Student: Which surface of the target does this nanobody cover?

Tutor: It covers a patch of strands, loops and helix on bis(5'-nucleosyl)-tetraphosphatase [asymmetrical], mixing aromatic and charged side chains. All structures and outcomes here are computed, not measured.

Student: The target sequence is: MAREKSCGAIAFTCLNGVRYYVIVQQIDGHHGFPKGHVEGDESEIMTAMREIKEETGLEPKIMHGFRYEDSYLLPNKADTLKQVIYFLAEYSNQILVPQASEIKQIELLPYDEAYQRLEYYSLKRALHLAEHFLQTSK

The starting nanobody is: QVQLVETGGGLVQPGGSLKLSCAASGSINSDSTMGWYRQAPGKQRELVATMFPNGRTYSEDSVKGRFTISRDNAKNTVYLQMNSLKPEDTAVYYCNARFDPDGEYAYWGQGTQVTVSS

Predicted starting complex, target first:
């Protein structure tokens, strides 16, 4: 069985007491979080940090205790398991720089607006769990 | 396995309309995106319109206001209504279904020819 793994992070910042999530719009128009394929011997966190920096210019801090995983078989590619891993990461005082070749725009959105912006149910679930984690673990 | 079959292409005069259909057979993940791409002779395949799992749509700027993507979930079918057709819309139109946001692992139809000429 072949395996494919992508890692990224739900990135956020707090401005004037309000939490804002980093939502990227891909070239094909969908909204999501920065992520990409594991390269070489990278750990999941190394991949997530590299992809966040490439796609958004951010160098956030990964929060301990949050790891969202979605796994599925690719229906058009026999015996390939796809895994997508999202960490949760906070940043402050940094400039967003969209990677022009892959990112159409980046938005900073509070939870309710971010939730509505996401088209994929798996990403809505990841965001919900991240918000819940942030509300209950501190 | 999923198979995609496009229908509805043809020859039409400038200013005319066509409605393309893409019927999907087999099991489609509820978190799947369906869409339309086109490829004109000598050009690369380009996105035309996308229908995301939550029903939101996205259209390429050159077709905004003229083309509308829609879906009938009971029939497992996505449509492309093409109005105010122009000669530059001439292309083979492909339906696809994607099961991940990256789109690397997608089903494609065989395509249907649309020709806009006076």
């Amino acid at each position: 069985m072949a395996r494919e793994k992508s890692c990224g992070a739900i990135a956020f910042t707090c401005l004037n007491g309000v939490r804002y999530y980093v939502i990227v719009q891909q070239i094909d128009g969908h909204h999501g979080f920065p992520k990409g394929h594991v390269e070489g011997d990278e750990s999941e966190i190394m991949t997530a940090m590299r992809e966040i920096k490439e796609e958004t210019g951010l160098e956030p801090k990964i929060m301990h205790g949050f790891r969202y995983e979605d796994s599925y078989l690719l229906p058009n590619k026999a015996d390939t398991l796809k895994q997508v891993i999202y960490f949760l990461a906070e940043y402050s005082n940094q400039i967003l720089v969209p990677q022009a070749s892959e990112i159409k725009q980046i938005e900073l959105l509070p939870y309710d607006e971010a939730y509505q912006r996401l088209e994929y149910y798996s990403l809505k679930r990841a965001l919900h769990l991240a918000e819940h984690f942030l509300q209950t673990s501190k | 396995q999923v198979q995609l079959v496009e229908t509805g292409g043809g020859l039409v005069q400038p200013g005319g309309s066509l409605k393309l259909s893409c019927a999907a057979s087999g099991s489609i993940n509820s978190d799947s995106t369906m869409g339309w791409y086109r490829q004109a002779p000598g050009k690369q395949r380009e996105l035309v319109a996308t229908m995301f799992p939550n029903g939101r749509t996205y259209s390429e700027d050159s077709v905004k206001g003229r083309f509308t993507i829609s879906r009938d979930n009971a029939k497992n079918t996505v449509y492309l209504q093409m109005n105010s057709l122009k000669p530059e819309d001439t292309a083979v139109y492909y339906c696809n279904a994607r099961f991940d946001p990256d789109g690397e692992y997608a089903y494609w139809g065989q395509g249907t020819q649309v020709t806009v000429s006076s």

Numbering runs sequentially along each chain, without an antibody scheme. Each mutant alters the template, the best binder so far. Which way does binding move with phenylalanine 52 to leucine?

Tutor: Predicted binding deteriorates. In CDR2, Phe52 rests against target Gly29, His30, Glu119 and Tyr120. Leucine reaches only His30 and Glu119, suggesting that the broad ring fills this space better.

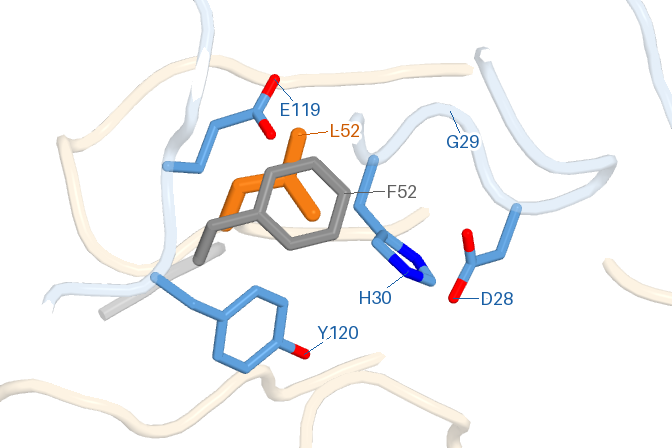
Phenylalanine 52 to leucine near target Gly29, His30, Glu119 and Tyr120, with the old side chain gray, the new orange and the target blue. Each close-up shows one of several predicted models, with close polar atoms joined by dashes; only those that persist from model to model count as bonds in the text.

Student: How do aspartate 31 to lysine and tyrosine 105 to asparagine affect affinity?

Tutor: They have no discernible predicted effect, so neither is kept. In CDR1, Asp31 touches target Tyr120 and Tyr121 and hydrogen-bonds to Tyr121 and Ser122, whereas lysine finds no lasting partner. In CDR3, Asn105 packs less than tyrosine but adds a hydrogen bond to target Lys77. A loss and a gain may cancel.

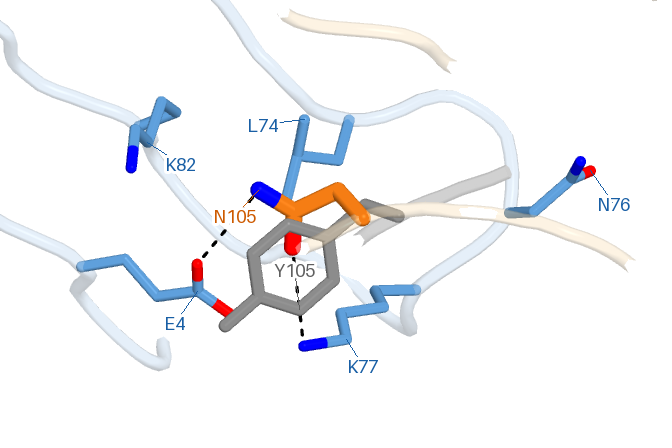
Tyrosine 105 to asparagine near target Glu4, Leu74 and Lys77.

Student: Will aspartate 100 to asparagine with proline 101 to aspartate engage the target more strongly?

Tutor: Yes, far more strongly in the prediction, and both CDR3 substitutions enter the template. Asn100 stays against target Tyr72 and gains a hydrogen bond to Asp70, which aspartate might have repelled. Asp101 keeps proline's contacts with target His30 and Tyr120 and adds a salt bridge to Lys35. Either substitution, or both, could be responsible.

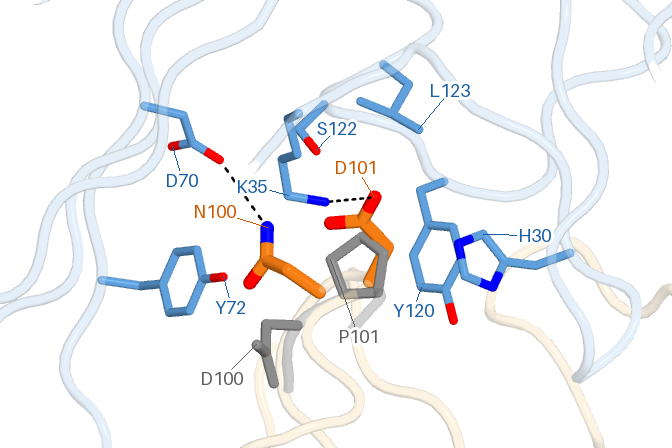
Aspartate 100 to asparagine and proline 101 to aspartate near target Lys35, Asp70 and Tyr72.

Student: Which way does binding go with arginine 56 to tyrosine and tyrosine 107 to threonine?

Tutor: Modelled binding deteriorates. Arg56 in CDR2 forms a salt bridge with target Glu119 and a hydrogen bond to the Gly29 backbone, while tyrosine only grazes Glu119. Thr107 in CDR3 still meets target Pro75 and Asn76, so losing arginine seems the likelier cause.

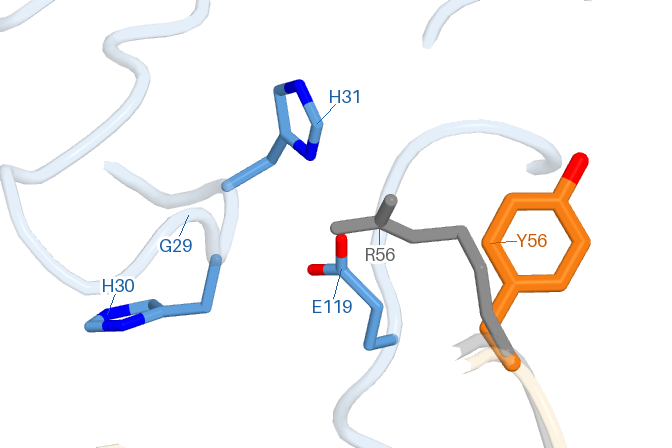
Arginine 56 to tyrosine near target Gly29 and Glu119.

Student: What do aspartate 31 to tyrosine and phenylalanine 52 to histidine do to affinity?

Tutor: Predicted affinity decreases sharply. Both original residues lie against target Tyr120, but the mutant cannot be placed reliably, so its contacts are unknown.

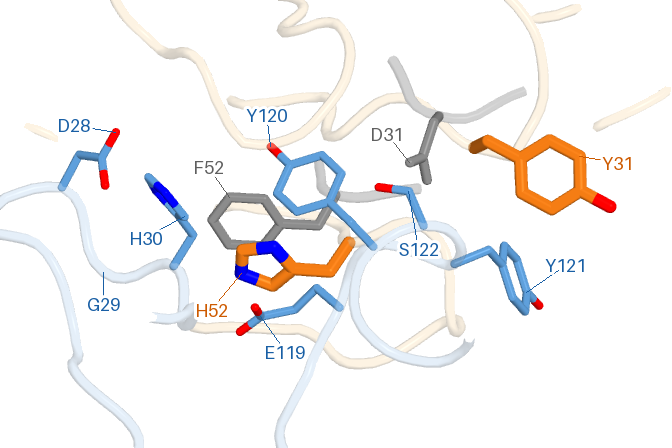
Aspartate 31 to tyrosine and phenylalanine 52 to histidine near target His30, Tyr120 and Tyr121.

Student: Will tyrosine 58 to tryptophan strengthen binding?

Tutor: No, weaker binding is expected. This CDR2 position still touches target Asp28 and Gly29 but loses its hydrogen bond to Lys104. The larger ring may also fit less comfortably.

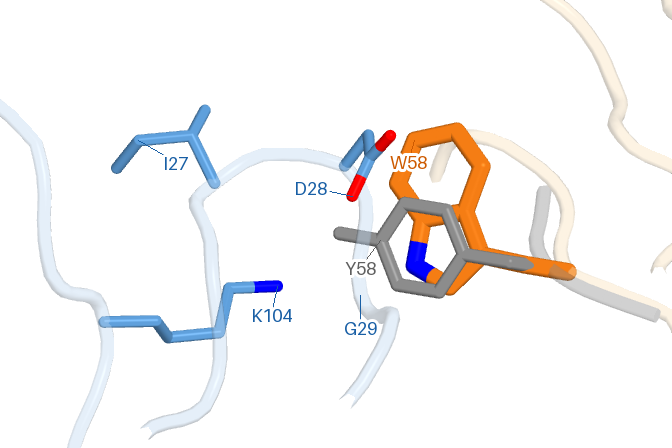
Tyrosine 58 to tryptophan near target Asp28, Gly29 and Lys104.

Student: In which direction does tyrosine 58 to leucine shift binding?

Tutor: Predicted binding improves, and Leu58 joins the template. Leucine touches only target Gly29 and also lacks the Lys104 bond, so size may better explain tryptophan's result. Elsewhere, the binder's Asn100 backbone gains a hydrogen bond to target Tyr120.

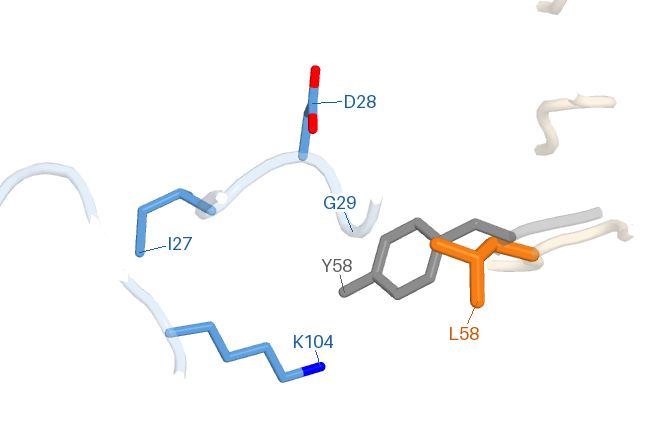
Tyrosine 58 to leucine near target Asp28, Gly29 and Lys104.

Student: How does aspartate 31 to glutamine affect affinity?

Tutor: Computed affinity falls steeply, and no dependable bound arrangement emerges. Asp31 hydrogen-bonds to the backbone of target Tyr121 and Ser122, and to the serine's side chain. A short, negative residue suits such a helix start, and longer, neutral glutamine probably cannot replace it.

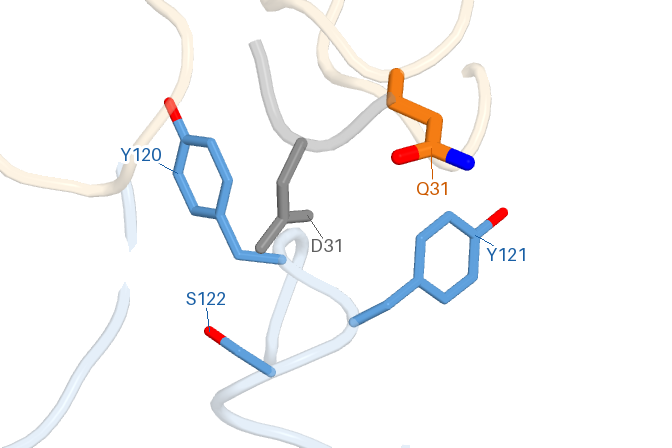
Aspartate 31 to glutamine near target Tyr120, Tyr121 and Ser122.

Student: Will glutamate 104 to asparagine with tyrosine 105 to lysine bind more strongly?

Tutor: No, about as strongly by prediction, so the template stands. In CDR3, Asn104 removes a negative charge near target Glu4 but loses a hydrogen bond to His37. Lys105 trades tyrosine's hydrogen bonds for a salt bridge with target Glu4, yet approaches positive Lys77. These effects plausibly balance.

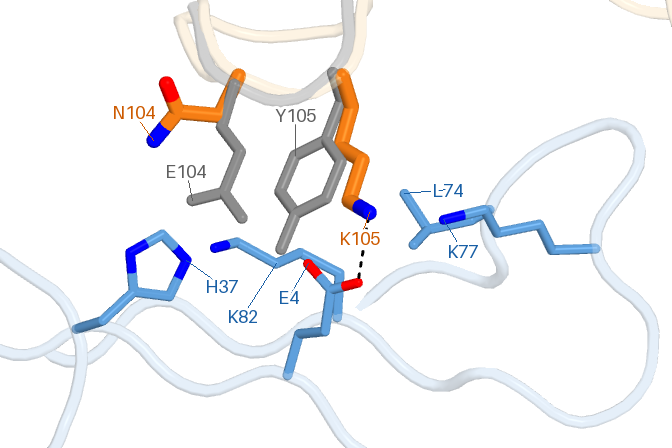
Glutamate 104 to asparagine and tyrosine 105 to lysine near target Glu4, His37 and Lys77.

Student: Where do aspartate 31 to valine and aspartate 102 to arginine take binding?

Tutor: Predicted binding deteriorates greatly, with no trustworthy placement. Valine cannot make Asp31's side-chain hydrogen bonds, and arginine reverses a CDR3 charge that pairs with target Lys82. Either could hurt.

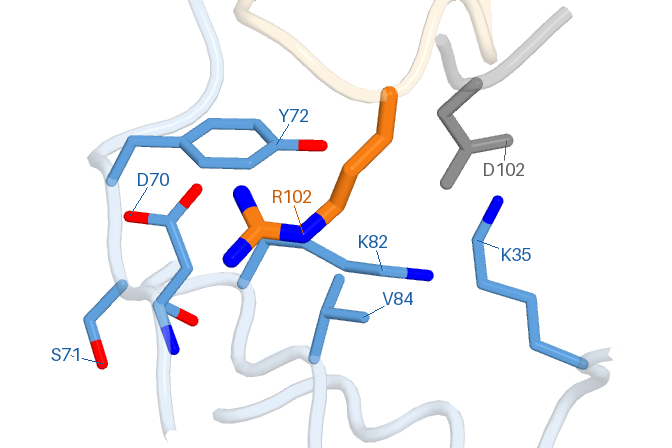
Aspartate 102 to arginine, overlaid on the template's pose, near target Lys35, Tyr72 and Lys82.

Student: What is the effect of aspartate 31 to tyrosine alone?

Tutor: Modelled affinity drops sharply, again without a reliable complex. This substitution is therefore damaging even with Phe52 intact, perhaps because a bulky ring cannot reproduce aspartate's bonds to the target helix.

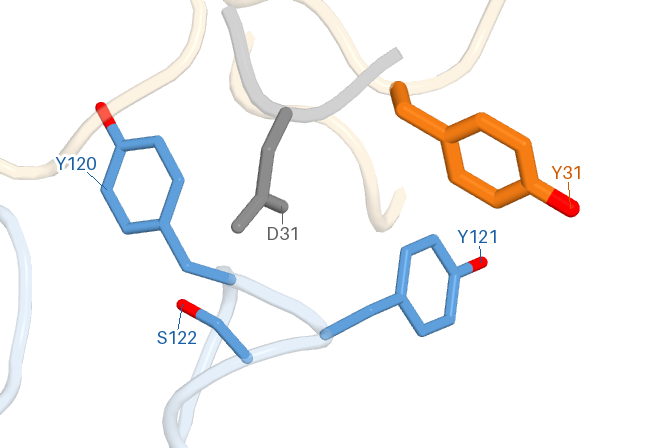
Aspartate 31 to tyrosine near target Tyr120, Tyr121 and Ser122.

Student: Will aspartate 31 to asparagine give a stronger hold?

Tutor: No, a weaker one is predicted. Similar in size but neutral, asparagine retains target Tyr121 while losing Tyr120 and Ser122, so charge seems to matter alongside length.

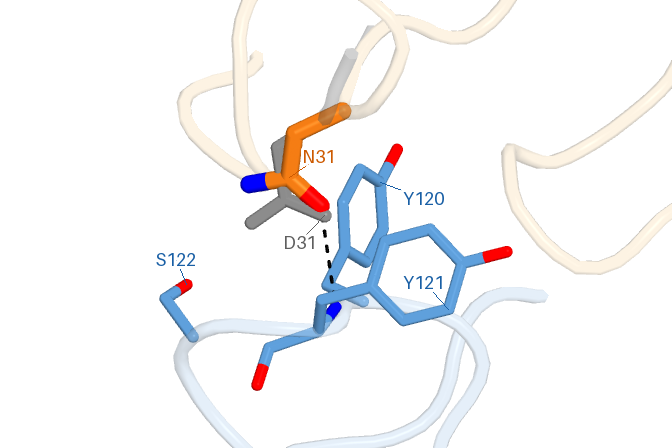
Aspartate 31 to asparagine near target Tyr120, Tyr121 and Ser122.

Student: Which way does binding move with tyrosine 105 to asparagine alone?

Tutor: Computed binding improves, and Asn105 is kept. Tyrosine hydrogen-bonds to target Glu4 and His37; asparagine bonds to Glu4 and Lys77, still touching Leu74. A small amide may suit these opposite charges, though contacts lost elsewhere leave the explanation incomplete. This benefit may have masked a cost of Lys31 on the earlier template.

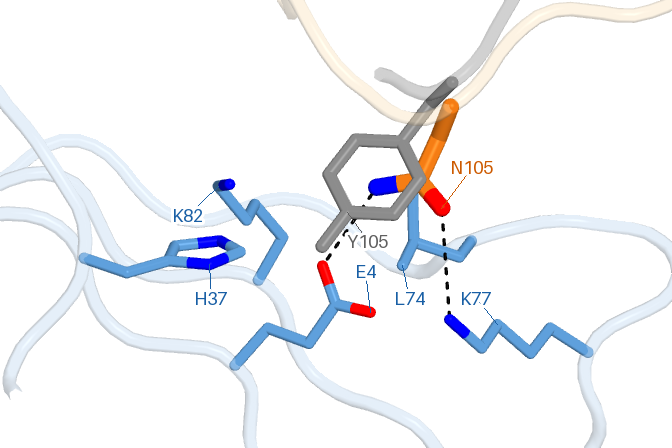
Tyrosine 105 to asparagine near target Glu4, His37, Leu74 and Lys77.

Student: How does arginine 56 to histidine affect affinity?

Tutor: Predicted affinity decreases. Shorter and mostly neutral, histidine merely brushes target Glu119, losing the salt bridge and the Gly29 backbone bond, much as tyrosine does.

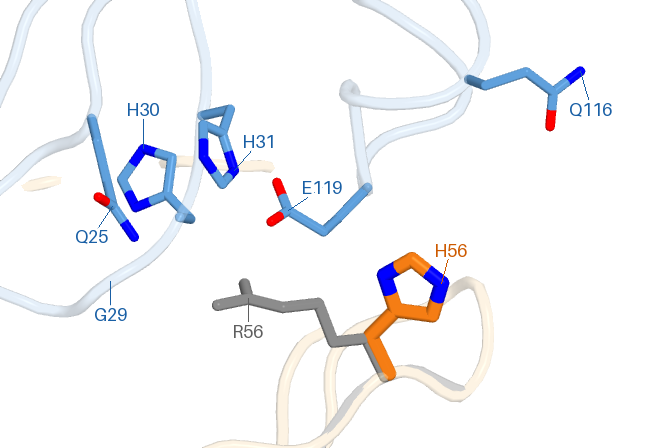
Arginine 56 to histidine near target Gly29 and Glu119.

Student: Will threonine 33 to serine with leucine 58 to glutamate engage the target more strongly?

Tutor: Yes, stronger binding is predicted, and both enter the template. Ser33 in CDR1 preserves the hydrogen bond to target Tyr120. Glu58 still touches target Gly29 and adds a salt bridge to Lys104, while the binder's Asp102 regains one with target Lys82. The new charge pair is a plausible cause, but neither substitution is tested alone.

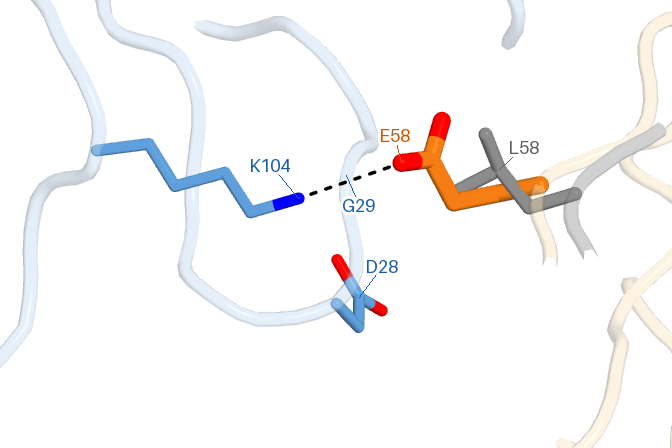
Leucine 58 to glutamate near target Asp28, Gly29 and Lys104.

Student: Which design is best overall?

Tutor: The one carrying Ser33, Glu58, Asn100, Asp101 and Asn105, predicted to bind far better than the start: QVQLVETGGGLVQPGGSLKLSCAASGSINSDSSMGWYRQAPGKQRELVATMFPNGRTESEDSVKGRFTISRDNAKNTVYLQMNSLKPEDTAVYYCNARFNDDGENAYWGQGTQVTVSS

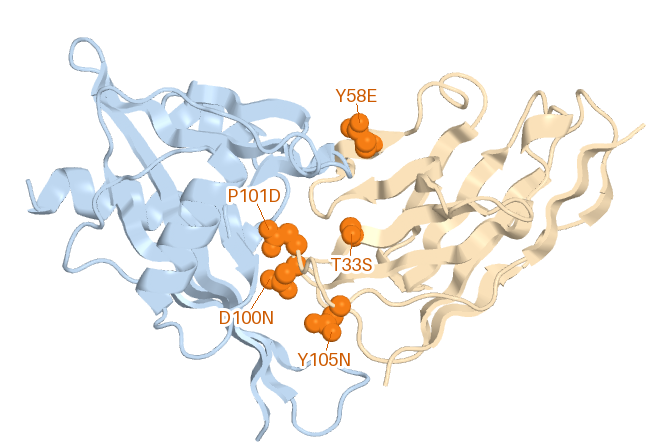
The final complex, with the target pale blue, the binder pale orange and the substituted side chains as orange spheres.

Student: What does this target want from a binder?

Tutor: The predictions favor a short acid, Asp31, against the target helix at Tyr121 and Ser122, an aromatic Phe52 beside target His30 and Tyr120, and a long, positive Arg56 facing target Glu119. They also favor a small, neutral amide at binder position 105, between target Glu4 and Lys77. On evidence from paired substitutions, they support Glu58 opposite target Lys104, Asn100 beside target Asp70, and Asp101 and Asp102 facing target Lys35 and Lys82.

In the binder, they argue against replacing Asp31, especially with glutamine or tyrosine, trading the ring at 52 for leucine, removing the charge at 56, or putting a bulky ring at 58.